A threonine on a strand near the target's N terminus lay at the heart of this site, offering a binder both its backbone and its hydroxyl group for hydrogen bonding. The target was a phage integrase SAM-like domain-containing protein from Myroides, possibly a single domain of it, and the binder was a nanobody. Every structure and change in binding described here was computed, not measured.

Target sequence: MQITIPVPTYLKKYLCVKYGNIKHVSKRTSLGIYLLDLLETDFNPKEILPTTGDDAYILDLSEFYANTLGVSLNVAKINNISNYLDKIFREHLFEFILIHKERTGRELPAIREFLEYYSITENDFKYETLYRDYKRFKERNPIKKGTRKIKRP

Starting nanobody: QVQLVESGGGLVQAGGSLRLSCAVSGRTKLIQLLGWFRQAPGKEREFVATITWSDGSTLYADSVKGRFTISRDTAKNMVFLQMNSLKIEDTALYYCAVSYVLVSEELQRRLNPHYWGQGTQVTVSS

Computed backbone of the complex, before any changes:
Amino acid sequence: MQITIPVPTYLKKYLCVKYGNIKHVSKRTSLGIYLLDLLETDFNPKEILPTTGDDAYILDLSEFYANTLGVSLNVAKINNISNYLDKIFREHLFEFILIHKERTGRELPAIREFLEYYSITENDFKYETLYRDYKRFKERNPIKKGTRKIKRP
Amino acid sequence: QVQLVESGGGLVQAGGSLRLSCAVSGRTKLIQLLGWFRQAPGKEREFVATITWSDGSTLYADSVKGRFTISRDTAKNMVFLQMNSLKIEDTALYYCAVSYVLVSEELQRRLNPHYWGQGTQVTVSS
């Protein structure tokens, strides 16, 4: 069973590097557990969250799940999967920036290193949007002075 | 978003033929399956045929097998249903539909497509 997930190009590039061109979903990973749980739930929201971008990423599931999930899969669930994958990307990026800033005192070199590794360009993901979202991430996840130890490499 | 526009419905005598067309637009990269479904007045919507977008593999309901042919033109983003040897019981509102999901043939008959057209009426008279 293959499911096509709508994603922006930056997210497709990230997922392709991280998981390959097609991601096989299984209970062996926390991602797989979450996706299978979402797909098995009788979830039909009144409001469908929008997604952006012209690209697509393929999830592959065993035929066993096709039998149990086929009637419950809807656009809202597909969009929730897309939004969840985007959260994985953003959390990874922002944590990478925070860790490297703690070591070097610099954010911009960390951003460049991360995006270059995933071949993500300015046309794929604007720095202004990235930095705005990064500030919001820091506000939601403040590092308390003197209460957290950050592992040194 | 995918948009679907059906055409080609109408009135036809039993034993006659019609060709339905479906123009597909929008996020067409998301398409795994396209299909035709139909609903007669007072009845539940039923599966008619599907085509796999990538390889052209087809599946038919038993009631239309050998009489109906689904086809696609990927360059024009079009799906067609050629209906031959039409029967009175083929009278229905015919819908074009799209799925983002590719499943086995057994499950395609029960698949709930993600986007639907407005439908085109087919009326078969004696």
């Amino acid at each position: 069973m293959q499911i096509t997930i709508p994603v922006p190009t930056y997210l497709k590039k990230y997922l392709c590097v991280k998981y390959g061109n097609i991601k096989h979903v299984s209970k062996r990973t926390s991602l797989g557990i979450y996706l299978l749980d979402l797909l098995e739930t009788d979830f039909n929201p009144k409001e469908i969250l929008p997604t952006t971008g012209d690209d697509a990423y393929i999830l592959d599931l065993s035929e066993f799940y096709a039998n149990t999930l086929g009637v419950s899969l809807n656009v809202a669930k597909i969009n929730n999967i897309s939004n969840y994958l985007d959260k994985i990307f953003r959390e990874h990026l922002f944590e990478f920036i925070l860790i490297h800033k703690e070591r070097t005192g610099r954010e911009l070199p960390a951003i460049r290193e991360f995006l270059e590794y995933y071949s993500i360009t300015e046309n794929d993901f604007k720095y202004e949007t990235l930095y705005r979202d990064y500030k919001r991430f820091k506000e939601r996840n403040p590092i308390k002075k003197g209460t957290r130890k950050i592992k040194r490499p | 978003q995918v948009q679907l526009v059906e055409s080609g419905g109408g009135l036809v005598q039993a034993g006659g033929s019609l060709r339905l067309s479906c123009a597909v637009s929008g996020r067409t990269k998301l398409i795994q399956l396209l299909g035709w479904f139909r609903q007669a007045p007072g009845k539940e919507r039923e599966f008619v045929a599907t085509i796999t977008w990538s390889d052209g593999s087809t599946l038919y309901a038993d009631s239309v097998k050998g009489r109906f042919t689904i086809s696609r033109d990927t360059a024009k983003n079009m799906v067609f249903l050629q209906m031959n040897s039409l029967k009175i019981e083929d009278t229905a509102l015919y819908y074009c539909a799209v799925s983002y999901v590719l499943v086995s043939e057994e499950l395609q008959r029960r698949l709930n497509p993600h986007y639907w057209g407005q439908g085109t009426q087919v009326t078969v008279s004696s």

Numbering runs sequentially along each chain and follows no antibody convention. That threonine was target T4. The binder's CDR3 loop lay along its strand, with Y100 and L102 bonding backbone to backbone with target T4 and Q2. Between them, binder V101 nestled against target M1, I3 and L73. Further along CDR3, S104, L107, H114 and Y115 met the target's helices, while CDR1 reached target T4, P6, T51 and A56. Each trial altered the working design, the best one so far, which at first was the starting nanobody.

Trial 1 combined R27->K and S104->G, replacing residues that hydrogen-bonded to target T51 and E63, respectively. The pair was predicted to be damaging. The variant could not be placed reliably on the target. Lysine may have been a poor mimic of arginine, or glycine, which lacks serine's hydroxyl, may have loosened CDR3.

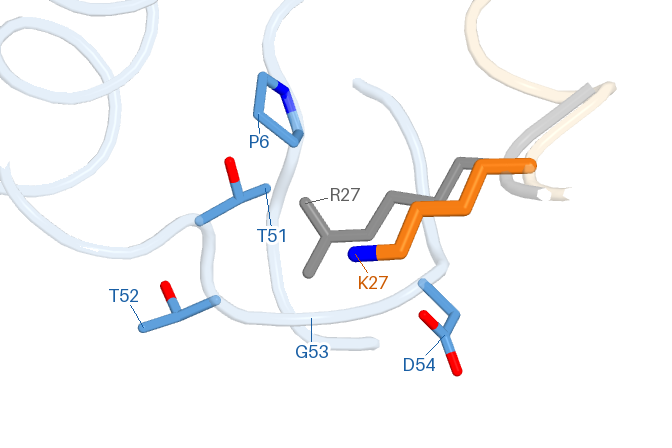
R27->K beside target P6 and T51 to D54, with the old side chain gray, the new one orange and target residues blue. Here and below, any dashes link polar atoms that lie close in one sampled model; the text counts only contacts that most of the models share.

In trial 2, Y100->H changed the residue that paired with target T4 and leaned on I78, while N112->G changed one that grazed target V71 and L73. The predicted effect was severely damaging, and no dependable binding arrangement emerged. A smaller, more polar ring might have suited I78 poorly, and glycine might have made the loop too flexible.

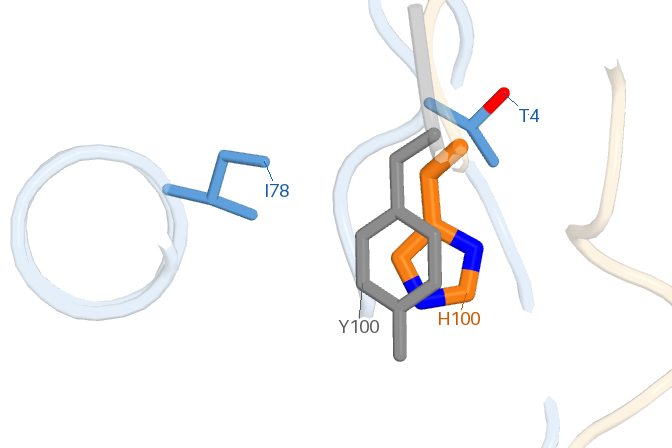
Y100->H near target T4 and I78, with the variant laid onto the earlier design's pose.

Trial 3 made V103->L, at a contact with target M1, and H114->I, where histidine rested against target N74, V75 and I78. Together they were predicted to be damaging. The modelled complex was too uncertain to explain why, although crowding of M1 by the longer leucine was one possibility.

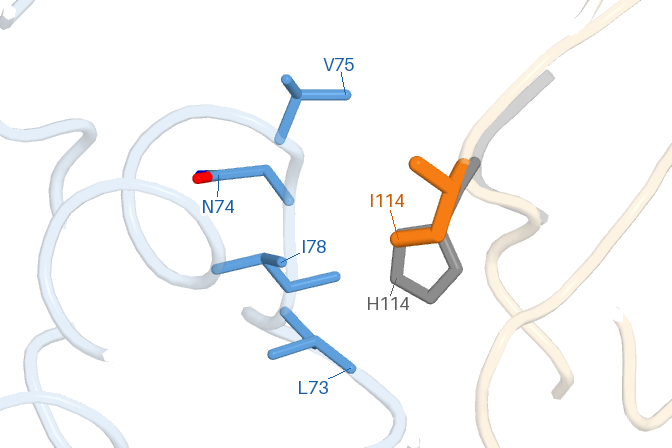
H114->I among target L73, N74, V75 and I78.

Trial 4 brought Y100->P and V103->A to the residues lying against target T4 and I78, and target M1, respectively. This combination was predicted to be advantageous, and both replacements entered the working design. P100 kept the backbone hydrogen bonds to T4 and A103 still touched M1, although the contact between position 100 and I78 lapsed. Binder L30, V101 and L107 also let go of target A56, L73 and N67, respectively. Proline has no amide hydrogen, but its carbonyl can still accept hydrogen bonds, so it may have stiffened the loop without spoiling the pairing. Alanine could equally have contributed.

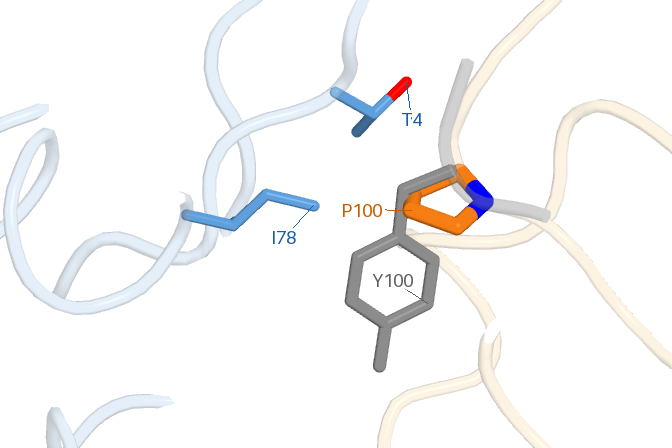
Y100->P beside target T4 and I78.

Trial 5 turned to CDR1 with K29->R and L30->R. The lysine had formed a salt bridge with target D55, and the leucine had covered target T4 and P6. The change was predicted to be strongly damaging and left the binder's position unresolved. Since position 29 stayed positive, a long, charged side chain against the nonpolar ring of P6 seemed the likelier problem.

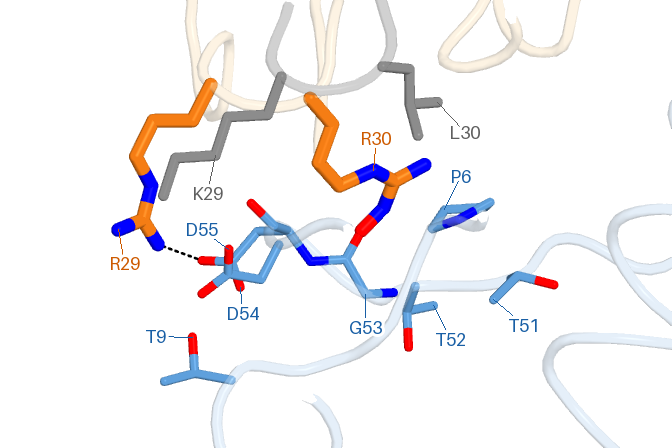
L30->R and K29->R near target P6, T9 and T51 to D55.

In trial 6, L107->V and Y115->Q altered the residues resting on target A66 and V75. They were predicted to be damaging. V107 only brushed target E63, N67 and V71, Q115 found no lasting partner, and binder V101 lost target I3. Both new side chains were smaller and probably left nonpolar helix surface uncovered.

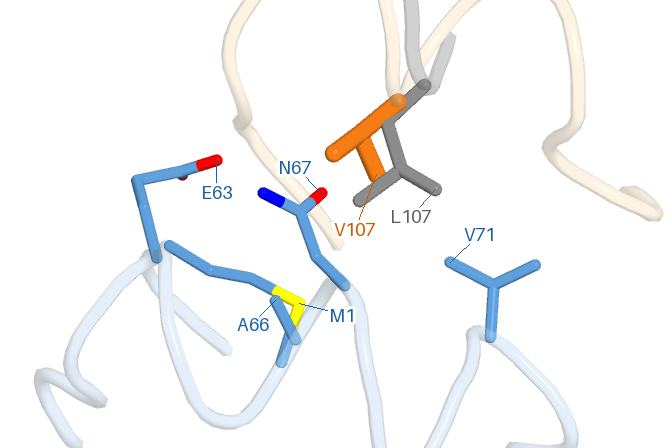
L107->V with target M1, E63, A66, N67 and V71.

Trial 7 introduced V101->P, where valine touched target M1 and I3, and L102->Y, where the backbone paired with target Q2. A heavily damaging effect was predicted, with no trustworthy structure for the complex. Proline may have distorted the middle of the paired segment, though the tyrosine could also have been responsible.

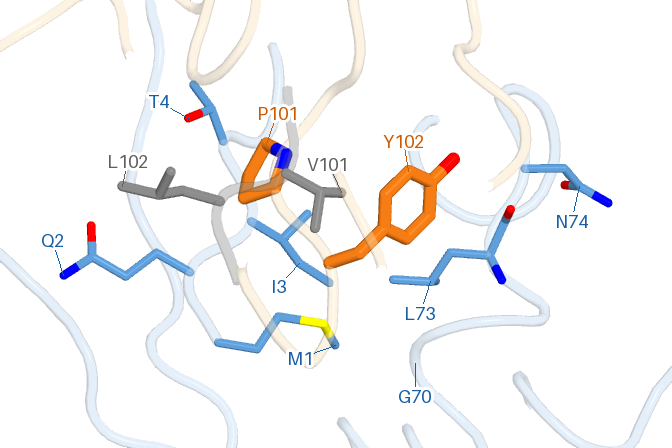
L102->Y and V101->P near target M1 to T4 and L73, with the variant laid onto the earlier design's pose.

Trial 8 joined P100->T, at the backbone link to target T4, with H114->V, at the contact with target N74 and V75. The variant's replacements were predicted to be severely damaging, and its placement was uncertain. Losing proline's rigidity was a plausible cause, but this trial alone could not separate the two changes.

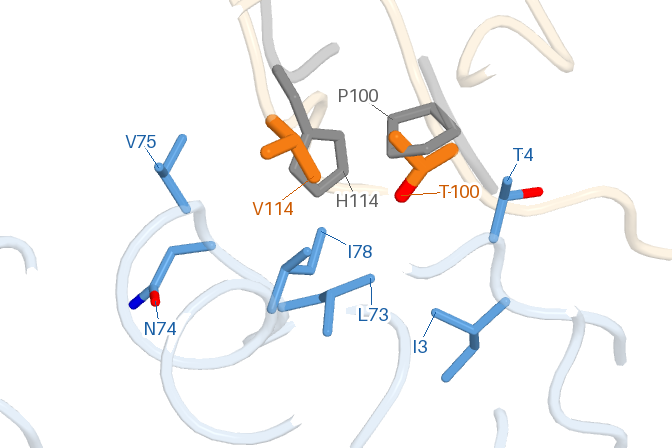
P100->T and H114->V with target I3, T4, L73 to V75 and I78.

Trial 9 applied V101->I and L102->M to the valine against target M1 and I3 and the leucine paired with target Q2. Although chemically mild, the replacements were predicted to be very damaging. M102 preserved the backbone bond, but I101 touched target M1 and L73 and no longer I3. Binder A103 lost M1, while R27 settled against target T51. The space at position 101 may have been too tight for an extra carbon.

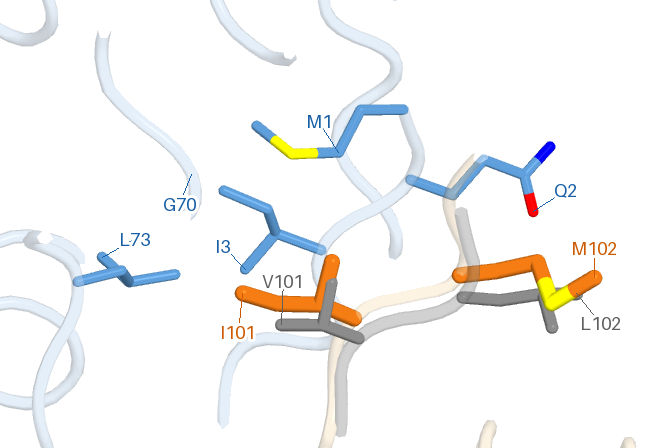
V101->I and L102->M beside target M1, Q2, I3, G70 and L73.

In trial 10, L102->Q changed the partner of target Q2, and L111->N changed a leucine lying on target V71. The prediction was again strongly damaging, and it gave no reliable contacts to inspect. Both replacements exchanged hydrocarbon for a polar amide, which may have cost hydrophobic contact at V71 or within the loop itself.

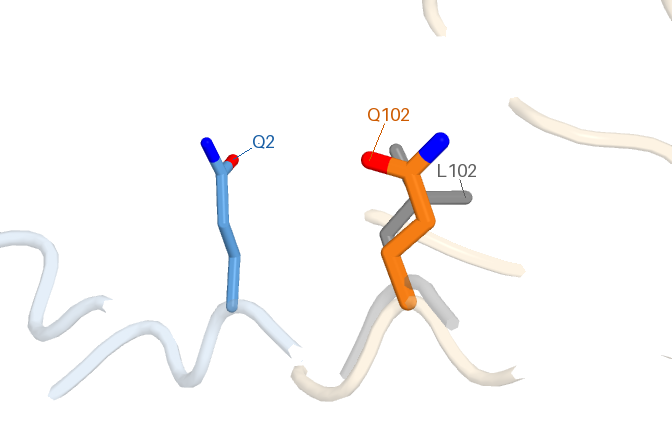
L102->Q next to target Q2.

Trial 11 introduced aromatic rings through L30->Y, over target T4 and P6, and L102->F, opposite target Q2. These were predicted to be highly damaging. Both new residues kept the old contacts and binder R27 gained packing against target T51, but binder V101 lost target I3 and A103 lost target M1. The added bulk may have eased CDR3 away from the strand.

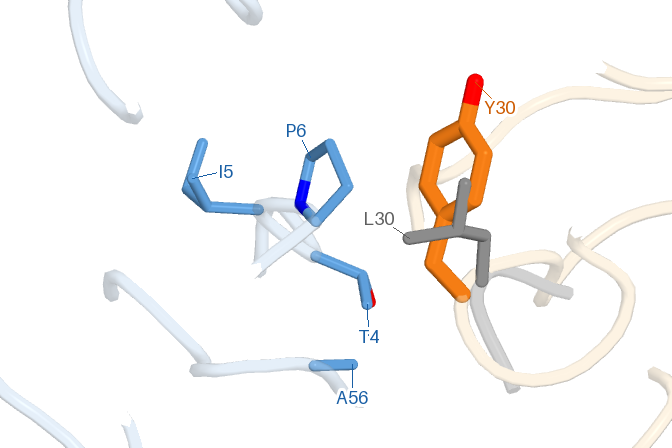
L30->Y with target T4, I5, P6 and A56.

Trial 12 paired R27->Q with L30->V. The arginine had hydrogen-bonded to target T51 and G53, and the leucine had lain on target T4 and P6. Predicted to be advantageous, both were carried forward. Q27 still bonded to the backbone of T51 and G53 and now also rested on P6, while V30 retained the leucine's partners. A neutral amide apparently sufficed for this target loop, and shorter side chains may have fitted more neatly around P6.

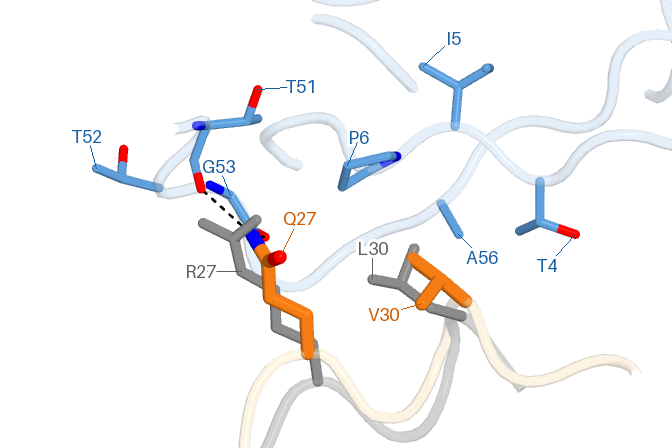
R27->Q and L30->V near target T4 to P6, T51 to G53 and A56.

Trial 13 made Q27->E, at those contacts with target P6, T51 and G53, and L107->P, where leucine lay against target E63 and A66. The result was predicted to be severely damaging, with no convincing fit to the target. Glutamate's charged side chain cannot donate hydrogen bonds to backbone carbonyls and may have been repelled by target D54 and D55. Proline may also have bent CDR3.

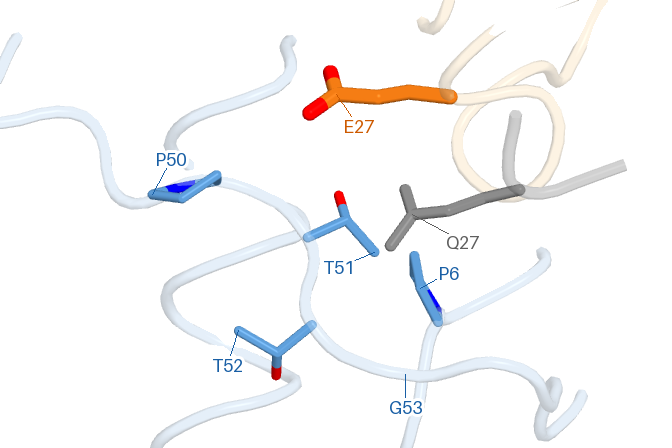
Q27->E beside target P6 and P50 to G53.

In trial 14, V30->F enlarged the residue on target T4 and P6, and L107->Y enlarged the one on target E63 and A66. They were predicted to be strongly damaging. F30 kept its partners, but Y107 moved to target G70, touching it and bonding to its backbone. Binder Q32 gained packing on T4, yet the salt bridge from K29 to target D55 disappeared, as did a hydrogen bond from P100 to T4. Making room for the rings seemed to disturb contacts elsewhere.

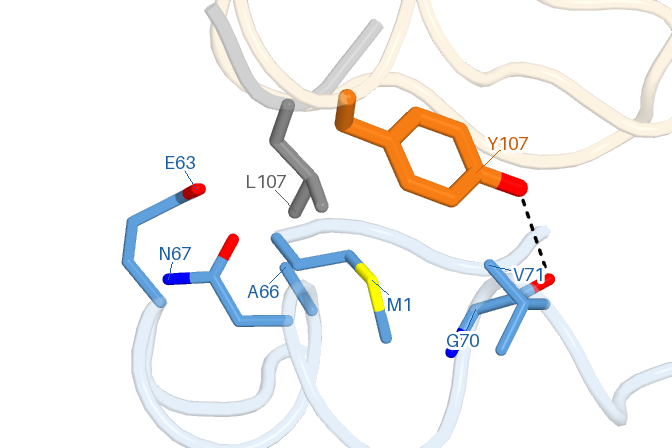
L107->Y among target M1, E63, A66, N67, G70 and V71.

Trial 15 combined Q27->T, at the contact with target P6, T51 and G53, with K29->N, at the salt bridge to target D55. The predicted outcome was very damaging, and the binding geometry remained unclear. Asparagine could not supply the positive charge, and threonine was perhaps too short to reach the target loop.

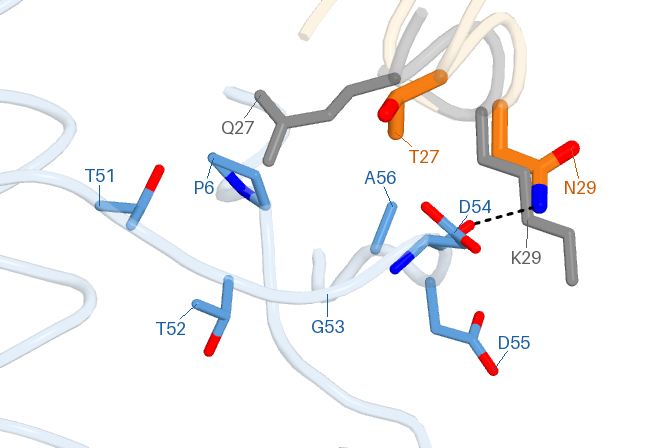
K29->N and Q27->T with target P6 and T51 to A56.

Trial 16 made L34->M, at a residue with no persistent target contact, and H114->V, where histidine now touched target L73 and N74 and bonded to the L73 backbone. The pair was predicted to be strongly advantageous and joined the working design. V114 gave up that bond but sat against target L73, N74, V75 and I78. M34 stayed out of contact, binder Q27 lost its bond to the target T51 backbone, and V30 lost target T4.

A compact hydrophobic side chain probably suited this largely nonpolar patch, though M34 may have helped from within the nanobody. The same valine had appeared in trial 8 and the similar isoleucine in trial 3, suggesting that their companion replacements, or the earlier sequence around them, lay behind those outcomes.

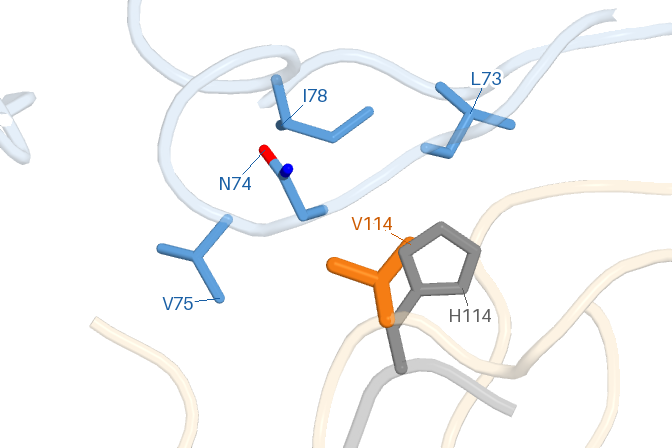
H114->V against target L73, N74, V75 and I78.

In trial 17, V30->L restored leucine at the contact with target P6, and P100->W replaced the proline that bonded to target T4 and now touched T4 and I78. This was predicted to be heavily damaging. L30 reached both T4 and P6, and W100 kept the backbone pairing and I78 but lost its other hold on T4. Binder Q27 lost target P6 and T51, and V114 lost target L73. As in trial 8, giving up proline may have relaxed the loop, here with extra bulk to accommodate.

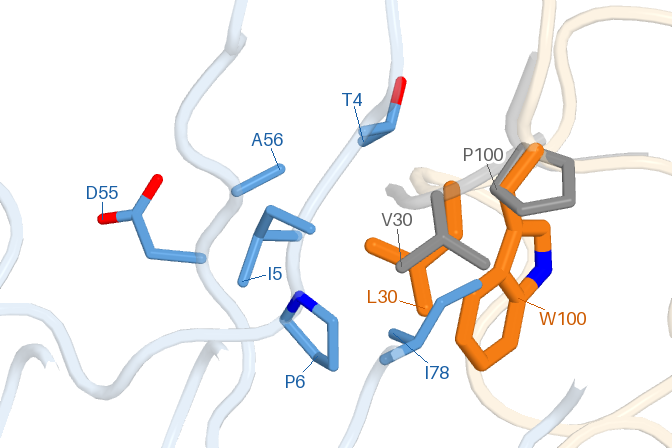
P100->W and V30->L near target T4 to P6, D55, A56 and I78.

Trial 18 made K29->I, at the salt bridge with target D55, and V101->L, at the contact with target M1 and I3. The two were predicted to be severely damaging, and the binder shifted on the target. I29 touched target D55 and A56 without any charge pairing, while L101 met target M1, G70 and L73 but missed I3. Binder L107 gained target V71, but A103 lost M1, and P100 and S104 lost backbone hydrogen bonds to target T4 and E63, respectively. The missing charge and, as in trial 9, a larger residue at 101 were both plausible causes.

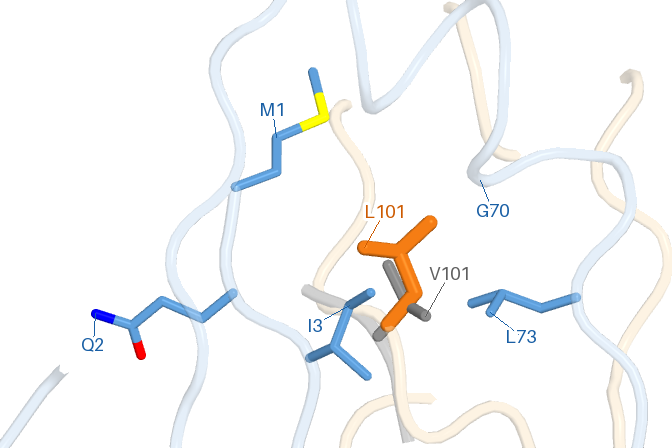
V101->L with target M1, Q2, I3, G70 and L73.

The best design overall was the one from trial 16, carrying R27->Q, L30->V, L34->M, Y100->P, V103->A and H114->V. Together these were predicted to be highly advantageous relative to the start, and the interface was modelled with confidence.

Final nanobody: QVQLVESGGGLVQAGGSLRLSCAVSGQTKVIQLMGWFRQAPGKEREFVATITWSDGSTLYADSVKGRFTISRDTAKNMVFLQMNSLKIEDTALYYCAVSPVLASEELQRRLNPVYWGQGTQVTVSS

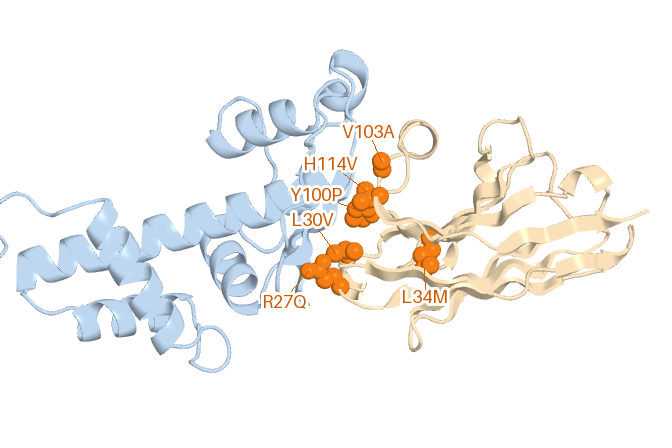
The whole final complex, with the target pale blue, the binder pale orange and side chains that differ from the start as orange spheres.

The predictions favored a binder whose CDR3 paired its backbone with target Q2 and T4, using proline at 100, valine at 101 against target M1 and I3, leucine at 102 and a small residue at 103. Beside that strand, they favored hydrophobic cover from L107 on target M1, E63 and A66, L111 on target V71, V114 on the target patch from L73 to I78, and Y115 on target V75. Hydrogen bonds from binder Q32, S104 and R110 to target T4, E63 and N67 added polar support. In CDR1, the preferred set was a neutral hydrogen-bond donor at 27, lysine at 29 facing target D55, and a small nonpolar residue at 30 on target P6.

The predictions disfavored bulk or charge at binder position 30, larger side chains at 101, departures from leucine at 102 and 107, loss of the charge at 29, polar amides at 111 and 115, and the glycines and prolines tried in CDR3 outside position 100. Because replacements always came in pairs, each single-position preference remained an inference, but the overall pattern favored compact side chains around an undisturbed backbone pairing.